A methionine at the very start of the target sequence offered a flexible, nonpolar side chain within reach of both the first and last strands of an 81-residue minibinder. The target was a DUF4097 domain-containing protein from Weissella cibaria. Every structure and outcome described here was computed, and none was tested experimentally.

Target sequence: MRLENVTGDTVKSEAENGATRLQNVTLKSAHITTDNGQVKLNNTTLTEMSDVTAENGQVVLQGVTAPGITIKTDSGYLTAQGFDLPAGAKDYQTGDQNKALHVQTTNGMIQLKK

Starting binder: MLIIIQNEDGSFDVEYRDDDNRYFIRATRDGVEIEAEGPPDNISVDASVDDDGRFRLEIDYEDRRRPGDRTRYILPLRPRN

Backbone model:
């Protein structure tokens, strides 16, 4: 799924395969589930609680504006640029957790960039 | 594969494709135009624009060759600004 330059309310995307990319998107919330594929949010604003779940994929968050962010992986790794992420951490959270973007992977990398 | 682009005039251009189906959808304030190729019995596509220009797209596809391999999109989209 690729959304470019769109505004919406609560978007739901459930797919076993394929890449997901949001570019220049404004939503209340997003609920994205994939088993195999990359998820990329670029220059995207979320105002209410959202979740991204990717079992075997990678998740890249770049230029995401949200009230809070939570990232967690079971067997992958986390990287962050412009955030206070301890080396080797398997989870990280910042901001308002009641309205946060929650990102989870099992085997994927999660990359957080400002 | 689902691609949605909102144009500067507020219209939406949509391309959806899976192993069985291909859809082109154009949504404007005047309505929705759909061009479709493929069998309709394993996919559901619902596309509408209301009087306020809000575009709602729902797609639900299941690949019969891979049971449990399901694609579902629910996209309530709004006019820019």
């Amino acid at each position: 799924m690729r959304l470019e330059n769109v505004t919406g309310d609560t978007v739901k995307s459930e797919a076993e395969n394929g890449a997901t990319r949001l570019q220049n998107v404004t939503l209340k919330s997003a609920h994205i589930t994939t088993d195999n594929g990359q998820v990329k949010l670029n220059n995207t604003t979320l105002t209410e609680m959202s979740d991204v779940t990717a079992e075997n994929g990678q998740v890249v968050l770049q230029g995401v504006t949200a009230p809070g962010i939570t990232i967690k992986t079971d067997s992958g790794y986390l990287t962050a640029q412009g955030f206070d992420l301890p080396a080797g951490a398997k989870d990280y959270q910042t901001g308002d957790q009641n309205k946060a973007l929650h990102v989870q992977t099992t085997n994927g990398m999660i990359q957080l960039k400002k | 594969m689902l691609i949605i682009i909102q144009n500067e005039d507020g219209s939406f251009d949509v391309e959806y494709r899976d192993d069985d189906n291909r859809y082109f959808i154009r949504a404007t304030r005047d309505g929705v135009e759909i061009e479709a190729e493929g069998p309709p019995d394993n996919i559901s596509v619902d596309a509408s624009v209301d009087d306020d220009g809000r575009f709602r797209l729902e797609i639900d596809y299941e690949d019969r060759r891979r049971p449990g391999d399901r694609t579902r999109y629910i996209l309530p989209l709004r006019p820019r600004n």

Binder strand 1 made backbone hydrogen bonds with target R2 and E4, while strand 7 paired with the target from T7 to E14. Each candidate carried mutations to the incumbent, the best binder so far.

The first candidate changed L to P at position 75, and predicted affinity decreased. Binder L75 had rested against target M1 and V11, whereas the mutant could not be placed reliably. Proline lacks both leucine's reach and a backbone NH, so it probably disturbed packing and strand geometry.

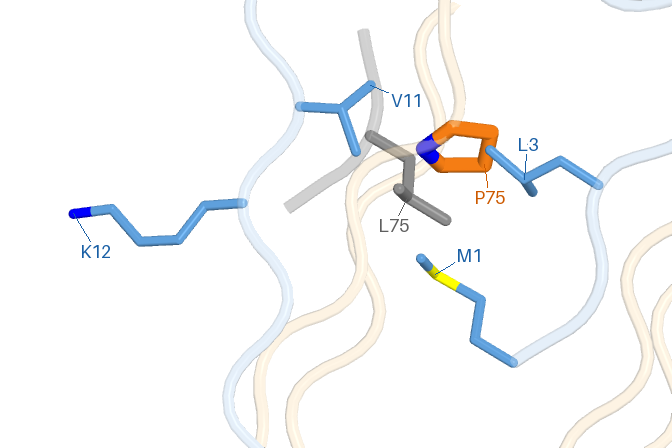
L to P at position 75, overlaid on the incumbent's pose, with the old side chain gray, the new one orange and target M1, L3, V11 and K12 blue. These views use one predicted model apiece and draw its polar contacts as dashes; the discussion ignores those that don't recur across predictions.

Combining I to T at position 3, E to S at position 37 and L to P at position 75 also lowered predicted affinity. Binder I3 had touched target R2, while binder E37 had no consistent partner. The binding arrangement was again uncertain, which the proline alone could explain.

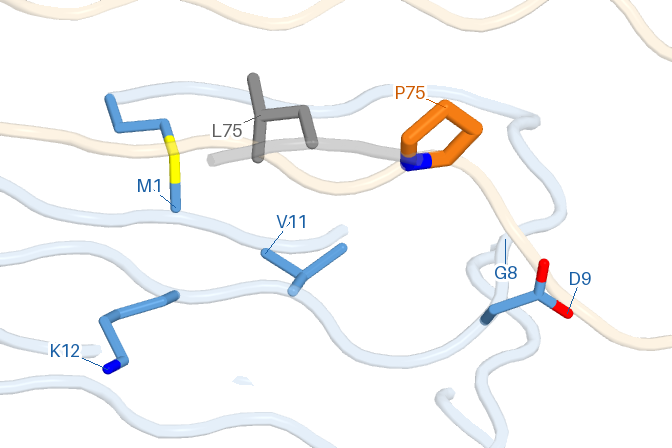
L to P at position 75, overlaid on the incumbent's pose, with target M1, G8, D9, V11 and K12.

With P to Y at position 76, predicted affinity increased greatly. The proline had lain against target D9, T10 and V11, with a backbone hydrogen bond to D9. Tyrosine gave up that packing but kept the bond and added another to the backbone of target T10. Restoring a backbone NH probably filled a gap in the strand pairing. Binder L75 also gained contact with target L3, although binder I5 lost target E4. This candidate became the incumbent.

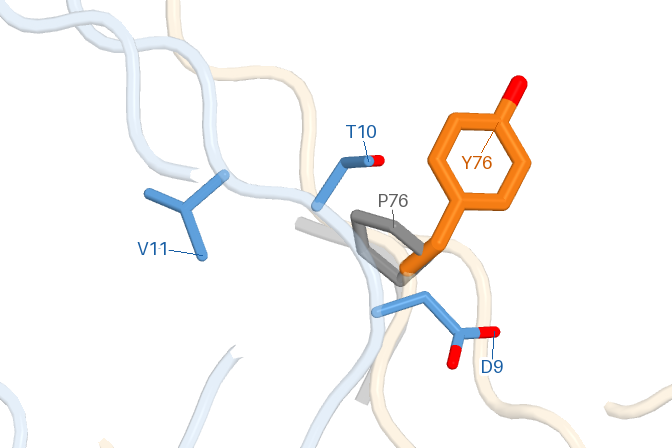
P to Y at position 76, with target D9, T10 and V11.

The next candidate carried I to S at position 4, R to F at position 66 and L to Q at position 75, and its predicted affinity fell sharply. No dependable placement emerged. Binder I4 and L75 had both touched target L3, so making them polar plausibly spoiled a hydrophobic patch. Binder R66 had only grazed target N17, though its share could not be separated.

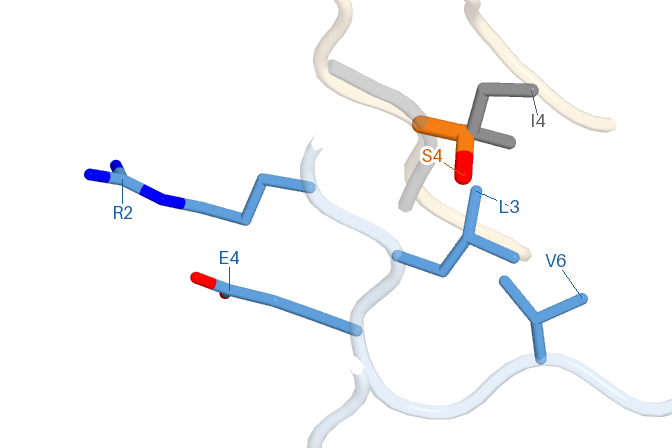
I to S at position 4, overlaid on the incumbent's pose, with target R2, L3, E4 and V6.

Q to L at position 6, R to V at position 72 and Y to R at position 76 together brought a large decrease in predicted affinity. All three original residues had paired with the target backbone, and binder Q6 had also hydrogen-bonded to target T7, which a leucine side chain cannot do. With the mutant's placement unresolved, the cause stayed unclear.

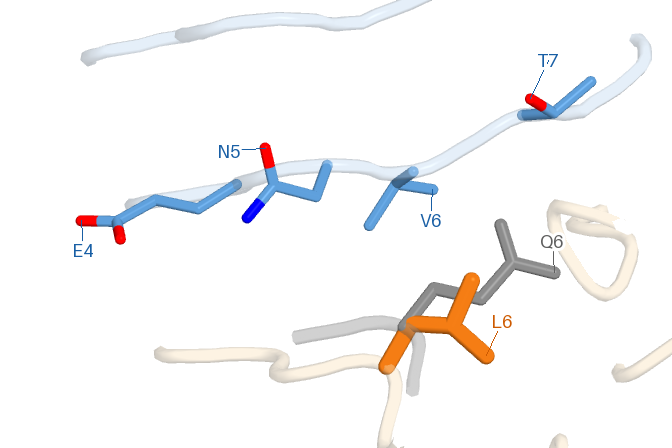
Q to L at position 6, with target E4, N5, V6 and T7.

After I to Q at position 4, R to N at position 78 and R to S at position 80, predicted affinity dropped steeply. The complex had no trustworthy arrangement. The original residues had supplied, respectively, packing against target L3, a salt bridge to target D9 and a hydrogen bond to the backbone of target N5. Losing any of these might have contributed.

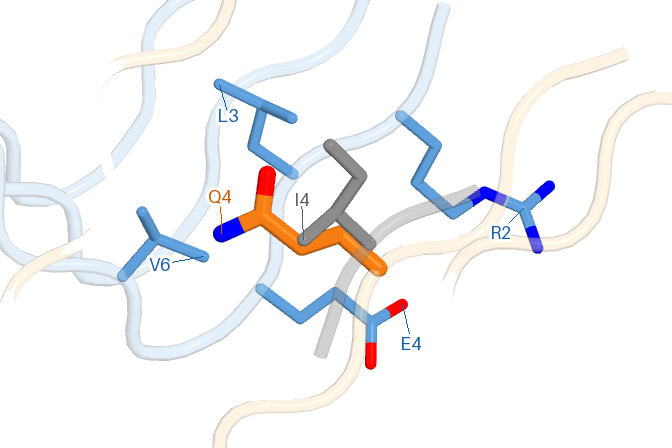
I to Q at position 4, overlaid on the incumbent's pose, with target R2, L3, E4 and V6.

On its own, I to T at position 3 left predicted affinity about the same. Threonine settled against target R2, which isoleucine had only brushed. Both are beta-branched and suit strands, which may explain the tolerance. The incumbent stayed.

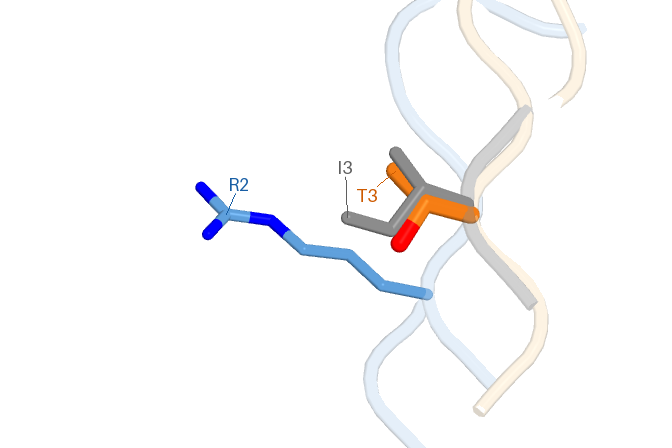
I to T at position 3, with target R2.

R to Y at position 78 likewise made little difference to predicted affinity and was not kept. Tyrosine preserved the backbone bond to target T7 and the packing against target G8 and D9. The salt bridge to D9 vanished, but so did a close approach to the like charge of target K28, and these effects may have cancelled.

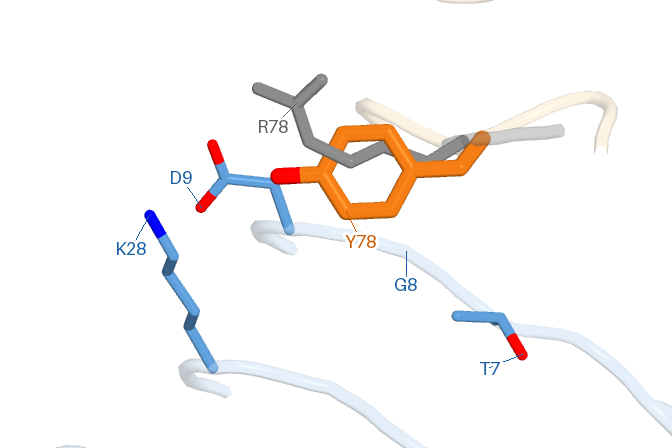
R to Y at position 78, with target T7, G8, D9 and K28.

A candidate with I to S at position 4, R to Y at position 54 and R to P at position 66 showed greatly decreased predicted affinity. Serine kept the backbone bonds but no longer reached target L3, tyrosine lost the salt bridge from binder R54 to target D9, and proline gave up a faint contact with target N17. Binder L2 also lost its packing against target M1. Strand pairing alone was apparently insufficient.

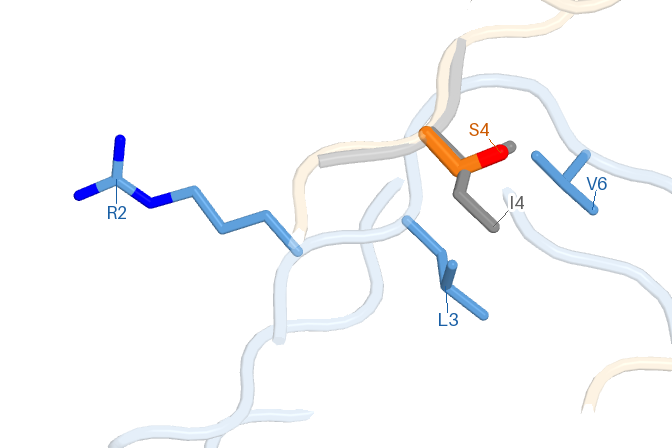
I to S at position 4, with target R2, L3 and V6.

I to W at position 4, R to K at position 54 and R to V at position 72 sharply reduced predicted affinity. The binder found no reliable position. Tryptophan may have been too bulky beside target L3, but the other mutations also altered residues that had engaged target D9 and E14.

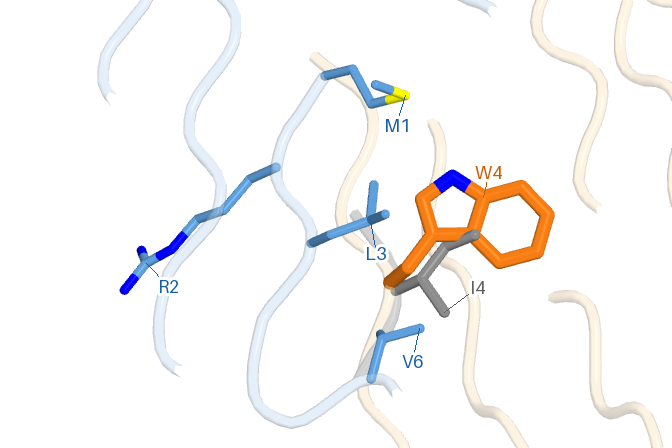
I to W at position 4, with target M1, R2, L3 and V6.

When I to L at position 4 was joined by Y to A at position 73 and L to N at position 75, predicted affinity decreased greatly. Leucine still touched target L3, and alanine still touched target M1 and S13. Binder N75, however, only skimmed target L3 and V11, and binder I74 lost its packing against target K12. Thinner nonpolar coverage was a plausible cause.

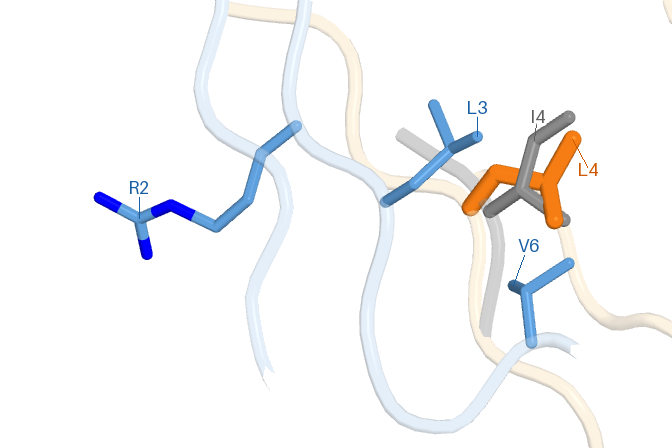
I to L at position 4, with target R2, L3 and V6.

Next came I to D at position 3, Y to Q at position 73 and L to N at position 75, for which predicted affinity decreased. Binder D3 formed a salt bridge with target R2, and binder Q73 a hydrogen bond with target S13. Binder N75 retained target V11 but lost target L3. The new polar bonds, which must compete with water, apparently did not repay the lost packing.

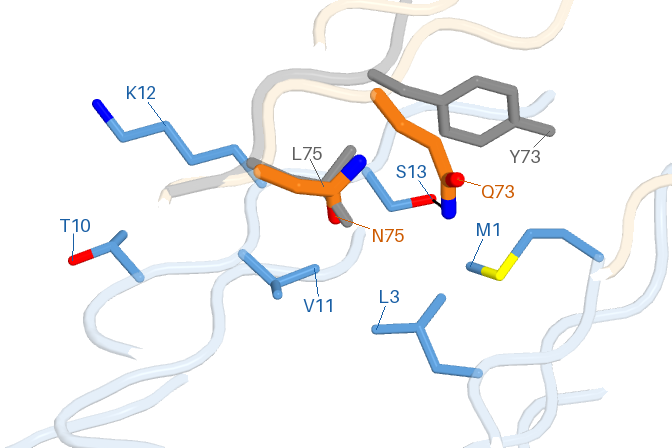
Y to Q at position 73 and L to N at position 75, with target M1, L3, V11 and S13 among the residues drawn.

Y to F at position 76 left predicted affinity essentially unchanged, and tyrosine was retained. Phenylalanine made the same backbone bonds to target D9 and T10. The hydroxyl thus seemed dispensable, consistent with the earlier gain having come from the backbone.

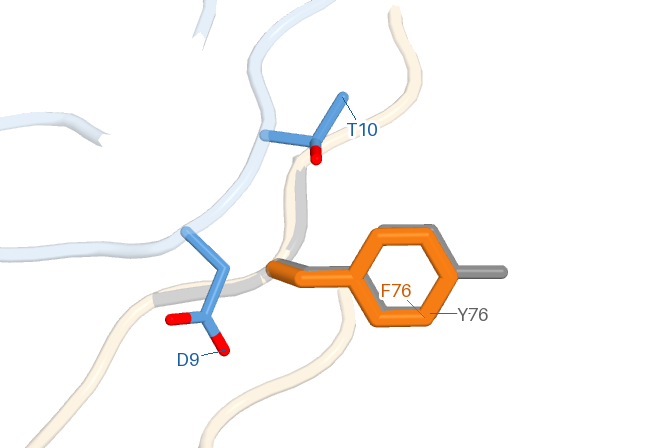
Y to F at position 76, with target D9 and T10.

With I to V at position 3, predicted affinity held about level, and the incumbent stood. Valine, like isoleucine, scarcely reached target R2, suggesting that this side chain contributed little.

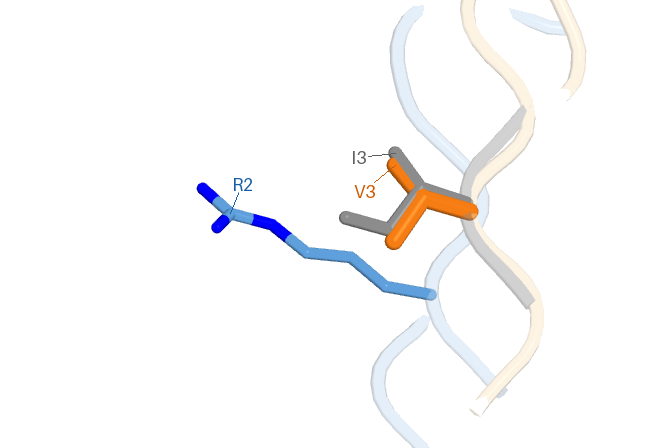
I to V at position 3, with target R2.

I to Y at position 3, T to N at position 71 and Y to I at position 73 produced a large fall in predicted affinity. Binder Y3 and N71 made fuller contact with target R2 and A15, respectively, and binder I73 still met target M1 and S13, so local contacts did not explain the result. Among shifts elsewhere, binder L75 lost target L3, which may have mattered.

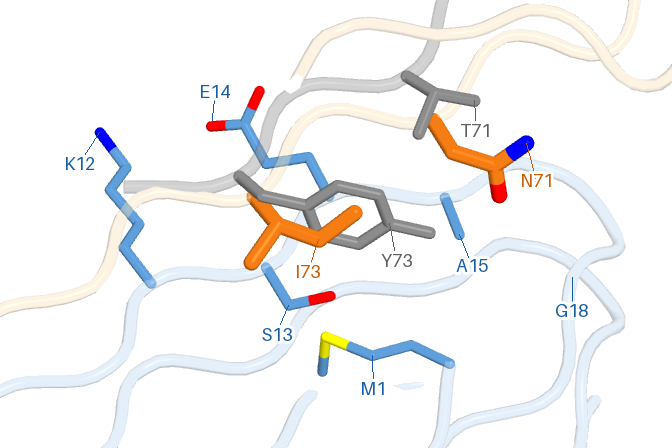
Y to I at position 73 and T to N at position 71, with target M1, S13, E14 and A15 among the residues drawn.

D to N at position 30, D to R at position 69 and P to F at position 79 increased predicted affinity, and all three were kept. Binder D69 had placed a negative charge beside target E16, and arginine turned that pairing into a salt bridge between loops. Binder F12 also gained contact with target V6. Positions 30 and 79 had no persistent target contact before or after, so the charge reversal was the likeliest explanation, although no candidate isolated it.

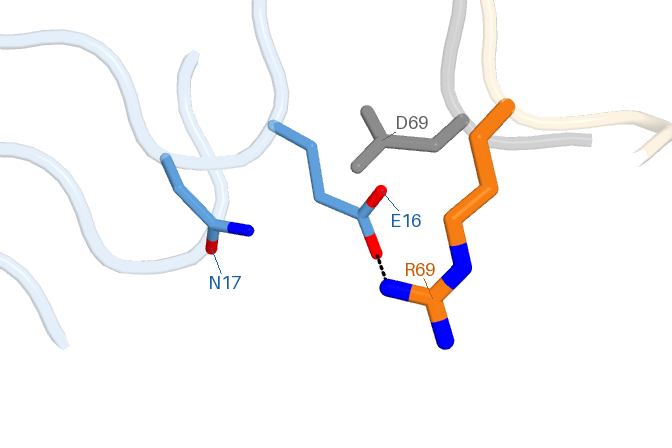
D to R at position 69, with target E16 and N17.

That candidate was the best overall, with predicted affinity far above that of the start and a confidently modelled interface. It differed from the starting binder by N30, R69, Y76 and F79.

Final binder: MLIIIQNEDGSFDVEYRDDDNRYFIRATRNGVEIEAEGPPDNISVDASVDDDGRFRLEIDYEDRRRPGRRTRYILYLRFRN

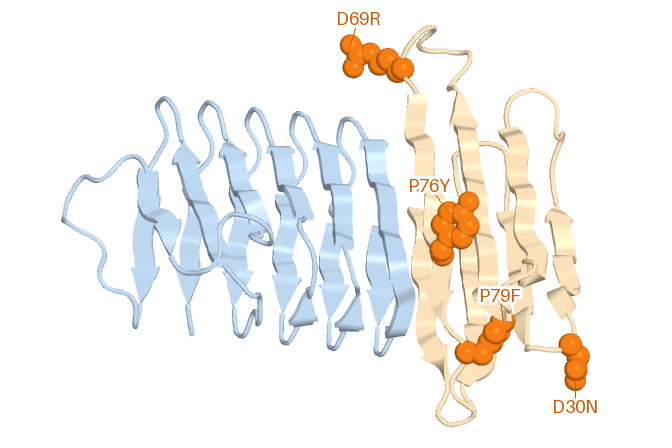
The final complex, with the target pale blue, the binder pale orange and side chains that differ from the start as orange spheres.

The predictions favored a binder that paired backbones with this target along two strands, through binder positions 2, 4 and 6 and positions 72, 74, 76 and 78. Position 76 appeared to need a backbone NH, with tyrosine and phenylalanine serving equally. The favored side chains were nonpolar I4 and L75 over the patch formed by target L3 and V11, and L2 and Y73 against target M1, though of these only position 75 was mutated alone. Arginines at binder positions 54 and 69 complemented target D9 and E16, while position 3 accepted threonine or valine and position 78 accepted tyrosine.

The predictions disfavored proline at binder positions 75 and 76. On the weaker evidence of combined mutations, they also disfavored polar or very bulky residues at position 4, polar residues at 75, replacing the aromatic ring at 73, and a negative charge facing target E16.